# Side-chain swaps in a nanobody against a Metallosphaera PilT domain protein

The target was a PilT protein domain protein from Metallosphaera.

Target sequence: MRVLLDTSFVLPVLGVEVKGTESSLERLSSHEVFFSEISMLEALWVLKKMSKSGTRVDMKRVKEGLLSLSGFKRVKTPLRVFYLARLNQDRHRDMIDLTLYFTALSLNMKFLTLDKELERIDDKGVIIHDLPP

Starting nanobody, numbered sequentially along the chain: QVQLVESGGRLVQTGGSLRLSCAASGDTFGGLYAGWFRQAPGKEREFVAAIRVTTGSTYYADSVAGRFTISRDNAKNTVALQMNSLKPEDTAIYYCAATLGDPRSTDPDYWGQGTQVTVSS

Predicted complex (target, then binder):
């Protein structure tokens, strides 16, 4: 399966535990896994906020996770996707979600996310919440 | 490690307004989503509102949409819930929550201790 990761699934690859991702993380190697620099930037921002909140972030594990991400495929969001995301803001408010959703749709991928809000616009069955065995 | 502390709960009359605040320990929230849940006596804890802290996007339960507004103050590391047009049905303990996962899940990474809101007829 061709799978685009959202931020909640990028974070555990970088060594940050996220509830509800555990079974999917064990199955990533059985799939063609993609990530976006959009999610990577959001993950880095989350890591910054975690360090400021007093949560210990293990930078050795982050470094190892970045090397692991280099083994996955990086997507280039088609420019028309940014237009599609803007057009659909009345259906869903979050531009990162919309951009990643339409990236996955445009590139014939599934979008792996824990957030169920996008199901309201997912006519094409792009959203998944877990990887199958 | 992260502690969330709610404040602002009190008794108000039907139709009144109230502002709840949630402060996180340290300099900032350590989640991807911050939000509010509530629990009335004898009922399950239910989702009220959430904000994605990176984008500012907001999400609301249908029962509060149009009446409640969630906002964040990054400088003060707080999240607020402005509650307008309050009804007796809004009477509950309101809990702040933070998570890296599903903002509507009742198993977030962190809970606050809760603040009581009581709306009298």
């Amino acid at each position: 399966m061709r799978v685009l990761l959202d931020t909640s699934f990028v974070l555990p690859v970088l060594g940050v535990e996220v509830k509800g991702t555990e079974s999917s993380l064990e199955r990533l190697s059985s799939h063609e896994v993609f990530f976006s620099e959009i999610s990577m930037l959001e993950a880095l921002w989350v890591l910054k906020k975690m360090s400021k909140s007093g949560t210990r972030v293990d930078m050795k594990r982050v470094k190892e996770g970045l090397l692991s991400l280099s083994g996955f495929k990086r997507v280039k969001t088609p420019l028309r996707v940014f237009y599609l995301a803007r057009l659909n803001q009345d259906r869903h408010r979050d531009m990162i979600d919309l951009t990643l959703y339409f990236t996955a749709l445009s590139l014939n991928m599934k979008f792996l996310t824990l957030d169920k809000e996008l199901e309201r616009i997912d006519d094409k069955g792009v959203i998944i919440h877990d990887l199958p065995p | 490690q992260v502690q969330l502390v709610e404040s602002g709960g009190r008794l108000v009359q039907t139709g009144g307004s109230l502002r709840l605040s949630c402060a996180a320990s340290g300099d900032t929230f350590g989640g991807l989503y911050a939000g509010w849940f509530r629990q009335a006596p004898g009922k399950e804890r239910e989702f009220v509102a959430a904000i994605r802290v990176t984008t500012g996007s907001t999400y609301y339960a249908d029962s509060v949409a149009g009446r409640f507004t969630i906002s964040r103050d990054n400088a003060k590391n707080t999240v607020a819930l402005q509650m307008n047009s309050l009804k007796p049905e809004d009477t509950a303990i309101y809990y702040c929550a933070a998570t890296l996962g599903d903002p509507r899940s009742t198993d977030p990474d962190y809970w606050g201790q809760g603040t009581q809101v009581t709306v009298s007829s």

Binding was never measured, and every structure and outcome here is a computed prediction.

1. P108D replaced a proline in the binder's CDR3 that made a backbone hydrogen bond to target Lys19. With this swap in place, the binder was predicted to underperform the starting design, which remained the running best. The variant could not be placed reliably on the target. Proline's rigid ring may have helped hold the backbone in position for that bond.

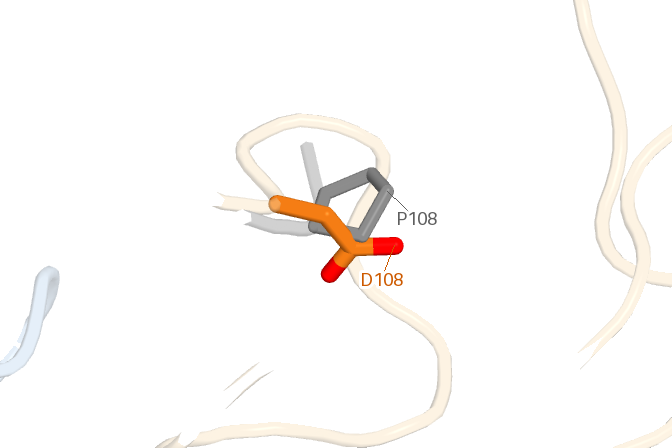
P108D, with the old side chain gray and the new one orange; target residues, blue in close-ups, are too distant to be drawn here. Each close-up shows one of several predicted models, with close polar atoms joined by dashes; the description keeps to bonds found in a majority of the models.

2. Y59R changed a CDR2 tyrosine that rested against target Glu117. The predicted effect on binding was positive, and this design became the running best. Arg59 kept the contact and added salt bridges to target Asp97 and Asp115. A long, positively charged side chain probably suited this cluster of carboxylates better than a neutral ring.

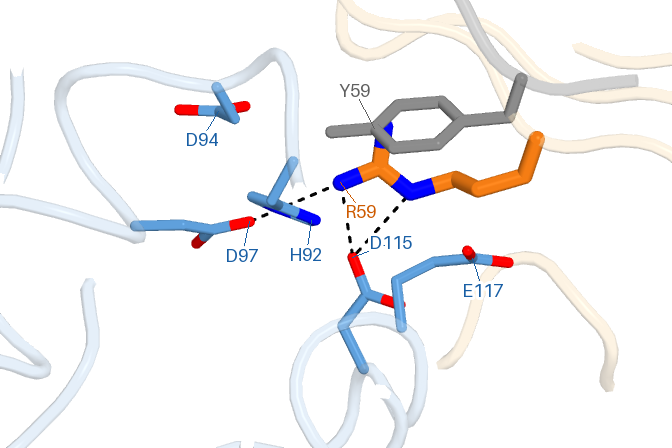
Y59R among target Asp94, Asp97, Asp115 and Glu117.

3. T55N altered a CDR2 threonine that hydrogen-bonded to target Asp94 and lay against both it and Ile96. Taken alone, the variant was expected to bind about as tightly as the running best, and it was not kept. Asn55 preserved the hydrogen bond and the Ile96 contact, suggesting that either small polar residue could do the job.

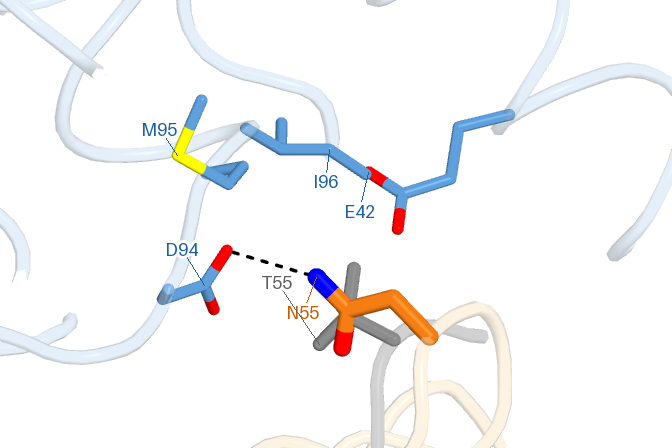
T55N beside target Asp94 and Ile96.

4. D27Q, R52Y and D107Q came together. In the binder, Asp27 of CDR1 had shared a backbone hydrogen bond with target Lys52, Arg52 of CDR2 had formed salt bridges to target Asp6, Glu42, Asp94 and Asp97, and Asp107 of CDR3 had paired with target Lys19. Affinity was estimated to be far lower than that of the running best. No dependable binding mode emerged. Removing charge pairs at two sites was a plausible cause, though no single swap could be blamed.

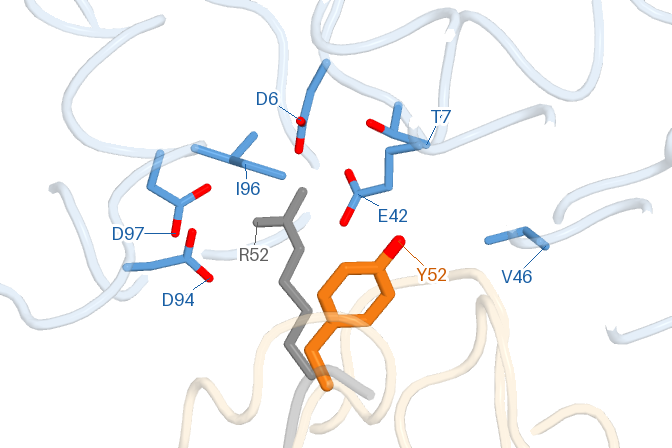
R52Y laid onto the earlier design's pose, near target Asp6, Glu42, Asp94 and Asp97.

5. P103R, P108S and D109Y all fell in CDR3, where Pro103 had grazed target Asp115, Pro108 had made its backbone bond to target Lys19, and Asp109 had only brushed that lysine. With all three in place, the modelled binder fell far short of the running best. Its position was too uncertain to assign contacts. Losing two prolines may have loosened the loop, but the shift in charge could also have mattered.

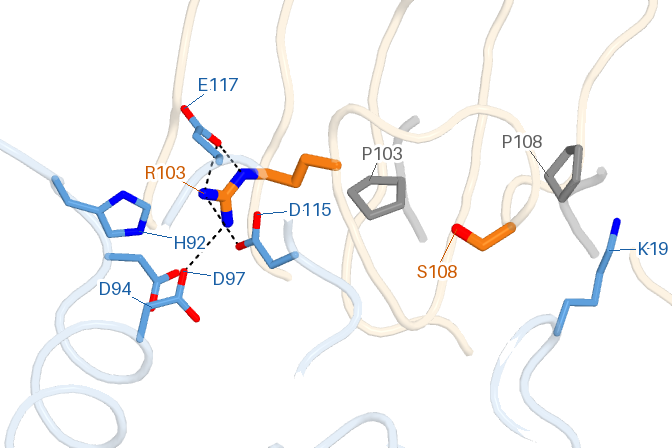
P103R and P108S, with target Lys19, Asp115 and Glu117.

6. T55K, D107W and D109Y replaced binder Thr55, a hydrogen-bond partner of target Asp94, and two CDR3 aspartates, of which Asp107 formed a salt bridge to target Lys19 and Asp109 scarcely reached it. The computed effect on binding was strongly negative. There was no trustworthy structure to inspect, so the loss of negative charge around Lys19 remained only one possible explanation.

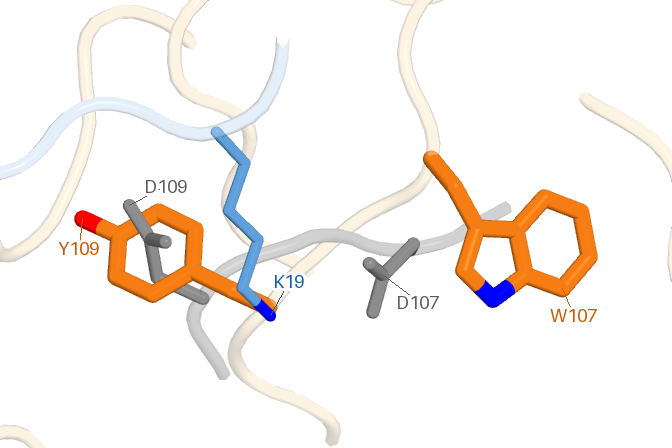
D107W and D109Y laid onto the earlier design's pose, beside target Lys19.

7. T28G removed a CDR1 side chain that lay against target Lys49, Lys52 and Ser53. On its own, the swap left predicted binding about as tight as that of the running best, and it was not carried forward. Gly28 made only glancing contact with Ser53, while binder Pro103 settled against target Asp115. The threonine's packing apparently added little, or was compensated elsewhere.

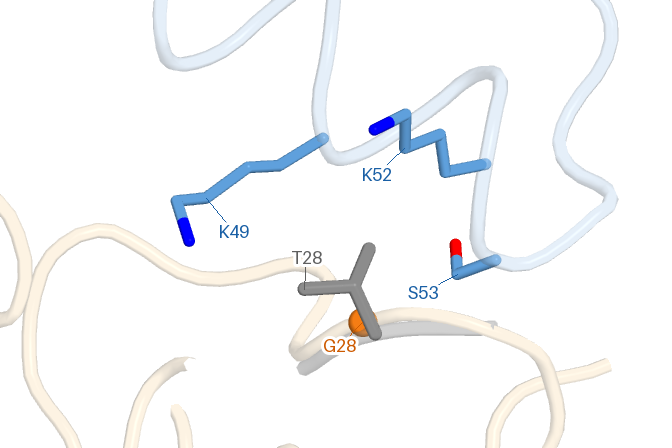
T28G next to target Lys49, Lys52 and Ser53.

8. R52K, V53E and Y110H were combined. In CDR2, Arg52 had bridged to target Asp6, Glu42, Asp94 and Asp97, and Val53 had skimmed target Trp45; in CDR3, Tyr110 had just reached target Thr55. Affinity was estimated to be higher than that of the running best, and all three swaps were carried forward. Binder Lys52 kept the bridges except the one to Asp6, Glu53 lay against target Lys49, and His110 had no consistent partner. Binder Thr28 also gained a hydrogen bond to the Lys49 backbone. An acid near that lysine may have helped, but the swaps' contributions could not be separated.

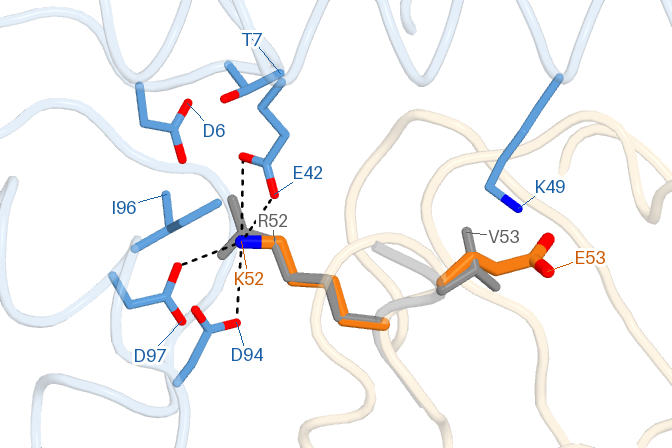
R52K and V53E, with target Asp6, Glu42, Lys49, Asp94 and Asp97.

9. R59Y restored the original CDR2 tyrosine where arginine had been bridging to target Asp97 and Asp115 and touching Glu117. With tyrosine back, the binder was predicted to underperform the running best by a wide margin. Tyr59 retained only the Glu117 contact. This mirrored design 2 and strengthened the inference that the salt bridges were what made arginine valuable.

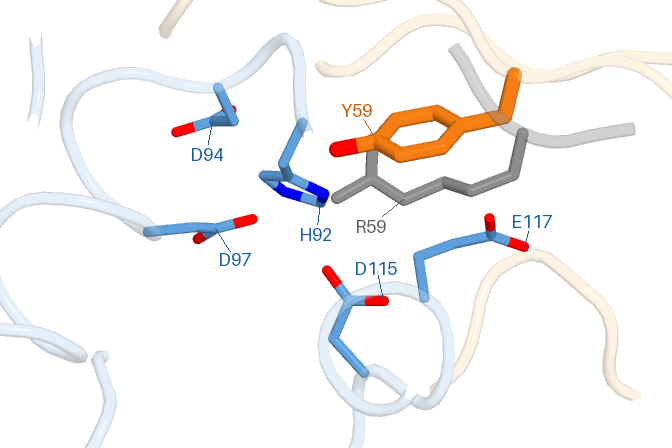
R59Y facing target Asp97, Asp115 and Glu117.

10. D102T changed a CDR3 aspartate that sat against target Leu114 and formed a salt bridge with Lys116. The modelled effect on binding was sharply negative. Thr102 still met Leu114 but lacked the charge for the bridge, and binder Tyr33 lost its hydrogen bond to target Asp115. Similar size was apparently no substitute for a carboxylate.

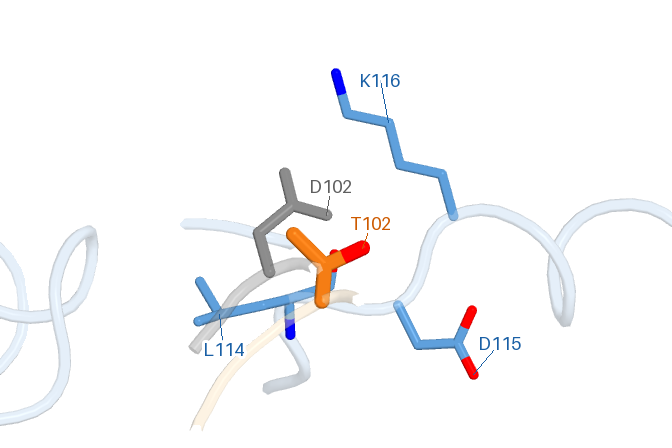
D102T beside target Leu114, Asp115 and Lys116.

11. D102F put an aromatic ring in place of the same aspartate, the partner of target Leu114 and Lys116. Taken alone, this variant was expected to bind much less tightly than the running best. Phe102 spread across target Leu114, Asp115 and Lys116, but the salt bridge was gone, as was the backbone bond between binder Asp27 and target Lys52. Broader packing seemed unable to repay the lost charge pair.

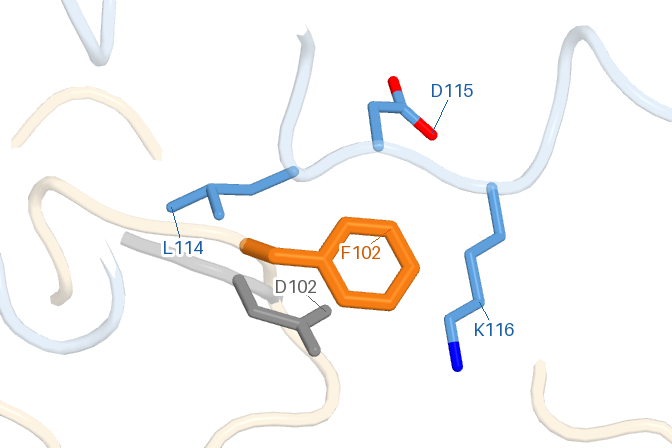
D102F with target Leu114, Asp115 and Lys116.

12. D107G removed the CDR3 side chain that lay along target Lys19 and formed a salt bridge with it. Estimated affinity was far below that of the running best. Gly107 hardly met the lysine, and binder Asp27 and Tyr33 lost their hydrogen bonds to the target. This single swap showed that Asp107 mattered in the model, probably through its charge, although glycine's flexibility may have added to the loss.

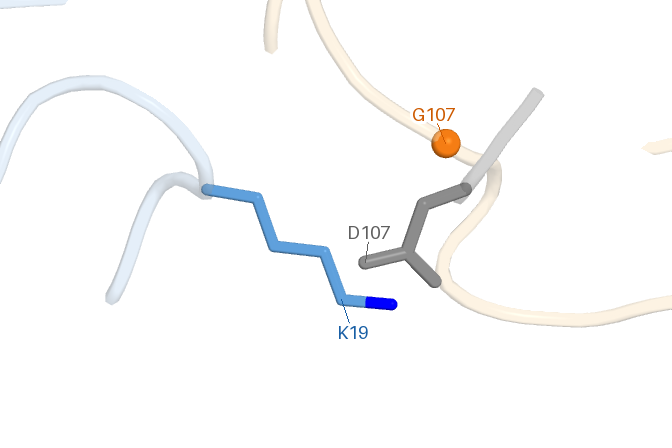
D107G next to target Lys19.

13. L100F enlarged a CDR3 leucine that contacted target Val18 and Met50 and made a backbone hydrogen bond to Ser8. With phenylalanine in place, predicted binding was weaker than for the running best. Phe100 kept those contacts and also reached target Val16 and Val46, yet binder Asp27 and Thr28 lost hydrogen bonds and Glu53 left target Lys49. The larger ring may have fitted only by displacing neighbouring loops.

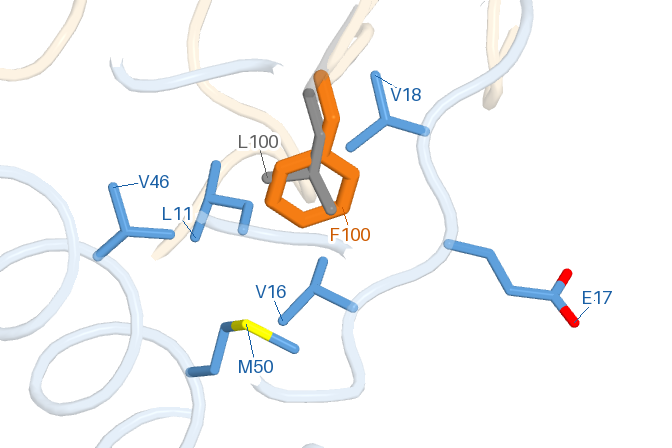
L100F among target Val16, Val18, Val46 and Met50.

14. T54Y replaced a CDR2 threonine that hydrogen-bonded to target Glu42 and nestled against it and Trp45. The predicted effect on binding was negative. Tyr54 touched both residues and target Ile96 as well, but made no hydrogen bond to Glu42. Its hydroxyl probably sat too far from the backbone to stand in for threonine's.

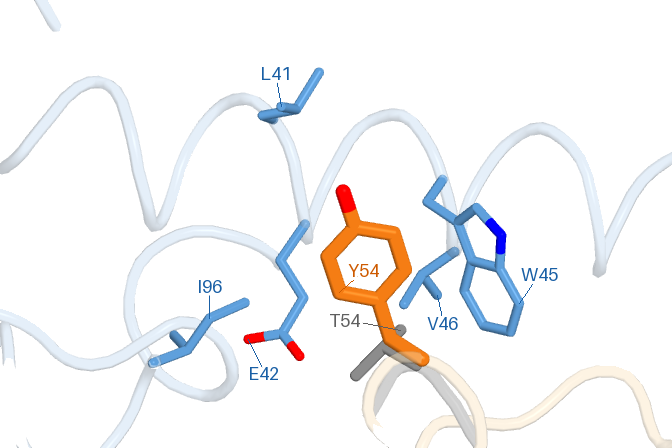
T54Y near target Glu42, Trp45 and Ile96.

15. K52R, T54I and D107Q were made together. Binder Lys52 had bridged to target Glu42, Asp94 and Asp97, Thr54 had hydrogen-bonded to target Glu42, and Asp107 had paired with target Lys19. Taken as a whole, the variant was expected to bind less tightly than the running best. Arg52 kept the bridges and added packing, whereas Ile54 lost the hydrogen bond and Gln107 only grazed Lys19. Those two polar losses were plausible causes, though neither was isolated here.

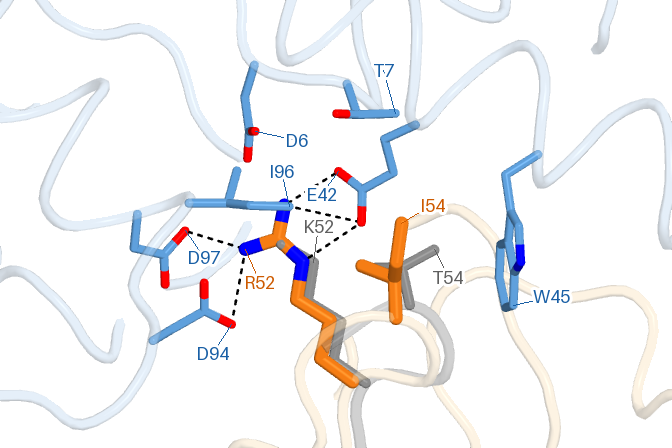
K52R and T54I, with target Glu42, Trp45, Asp94 and Asp97.

16. D102W placed tryptophan where the CDR3 aspartate met target Leu114 and paired with Lys116. The variant's affinity was estimated to be much lower than that of the running best. Trp102 made only marginal contact with target Leu114 and Asp115, and binder Asp27 and Thr28 lost hydrogen bonds. Small and large neutral replacements had now fared similarly, pointing to the missing charge as the likely common cause.

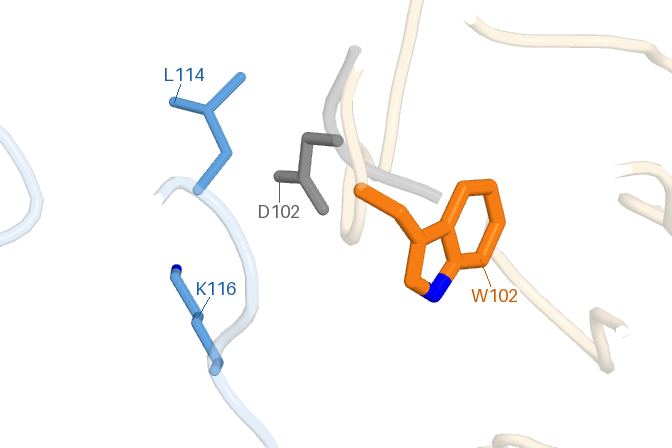
D102W beside target Leu114 and Lys116.

17. L32H changed a CDR1 leucine that leaned on target Val46. With histidine in place, the binder was predicted to outbind the running best, and it took over that role. His32 still contacted Val46. Binder Thr28 gained a hydrogen bond to the backbone of target Ser53 and Thr54 reached target Lys49, while Leu100 lost touch with target Val18. Histidine's own contacts did not explain the gain, which may have come from a small resettling of the loops.

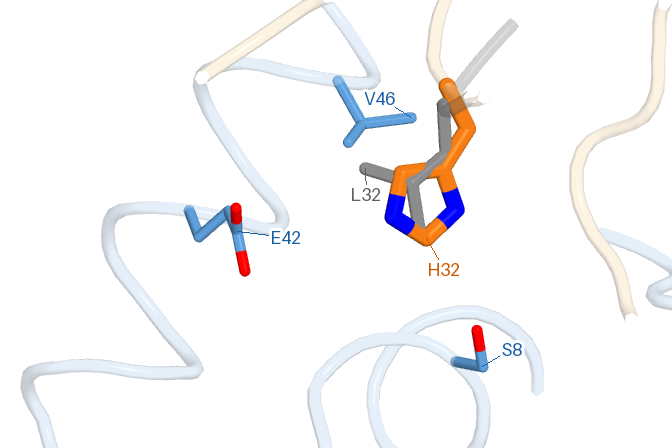
L32H near target Ser8, Glu42 and Val46.

18. T58L replaced a CDR2 threonine that hydrogen-bonded to target Arg93. The computed effect on binding was roughly neutral, and the swap was not kept. Leu58 lost that bond and only brushed target Glu117, while binder Arg59 lost a salt bridge it had by then formed with target Asp94. Neither interaction seemed essential in this setting.

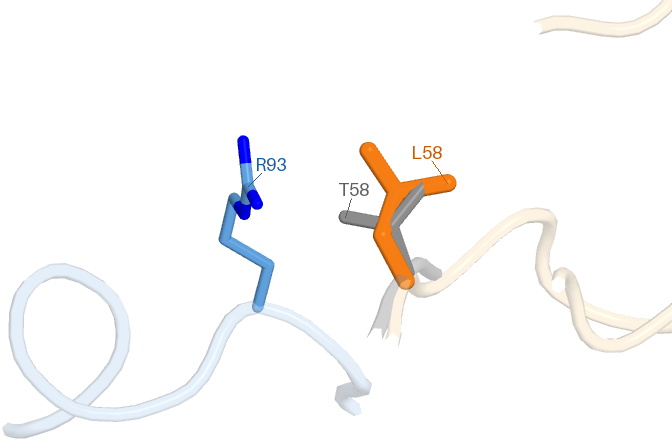
T58L beside target Arg93.

The best design overall was design 17, which carried L32H, R52K, V53E, Y59R and Y110H. It was predicted to bind far better than the starting nanobody, and its interface was modelled with confidence.

Final sequence: QVQLVESGGRLVQTGGSLRLSCAASGDTFGGHYAGWFRQAPGKEREFVAAIKETTGSTRYADSVAGRFTISRDNAKNTVALQMNSLKPEDTAIYYCAATLGDPRSTDPDHWGQGTQVTVSS

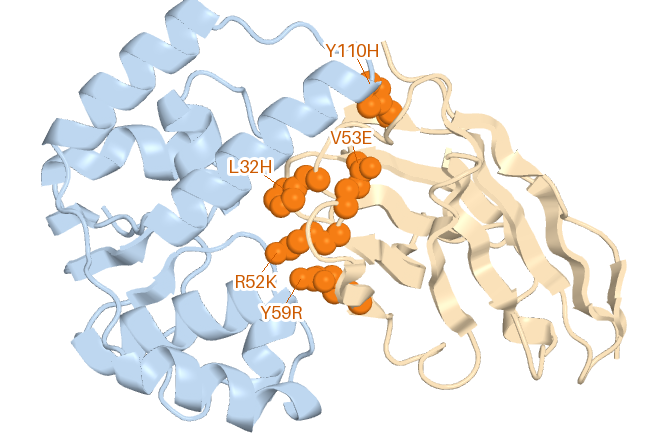
The whole final complex, with the target pale blue, the binder pale orange and side chains that differ from the start as orange spheres.

The predictions chiefly favored matching the target's charges. Its acidic patch of Glu42, Asp94, Asp97 and Asp115 was best met by long, positive side chains at binder positions 52 and 59, with the clearest evidence for Arg59. In CDR3 they favored Asp107, facing target Lys19, and Asp102, near target Lys116, although the latter salt bridge was absent from the final model.

Around those charges, the models preferred a short hydrogen-bonding threonine at binder position 54, leucine over phenylalanine at 100, histidine over leucine at 32, and proline over aspartate at 108. Positions 28, 55 and 58 each tolerated the single swap tried alone there, while Glu53 and His110 were supported only as part of a group. The changes to avoid were neutralizing binder positions 59, 102 or 107 and introducing large aromatic rings at 54, 100 or 102, where added packing never made up for the polar contacts lost in the predicted complex.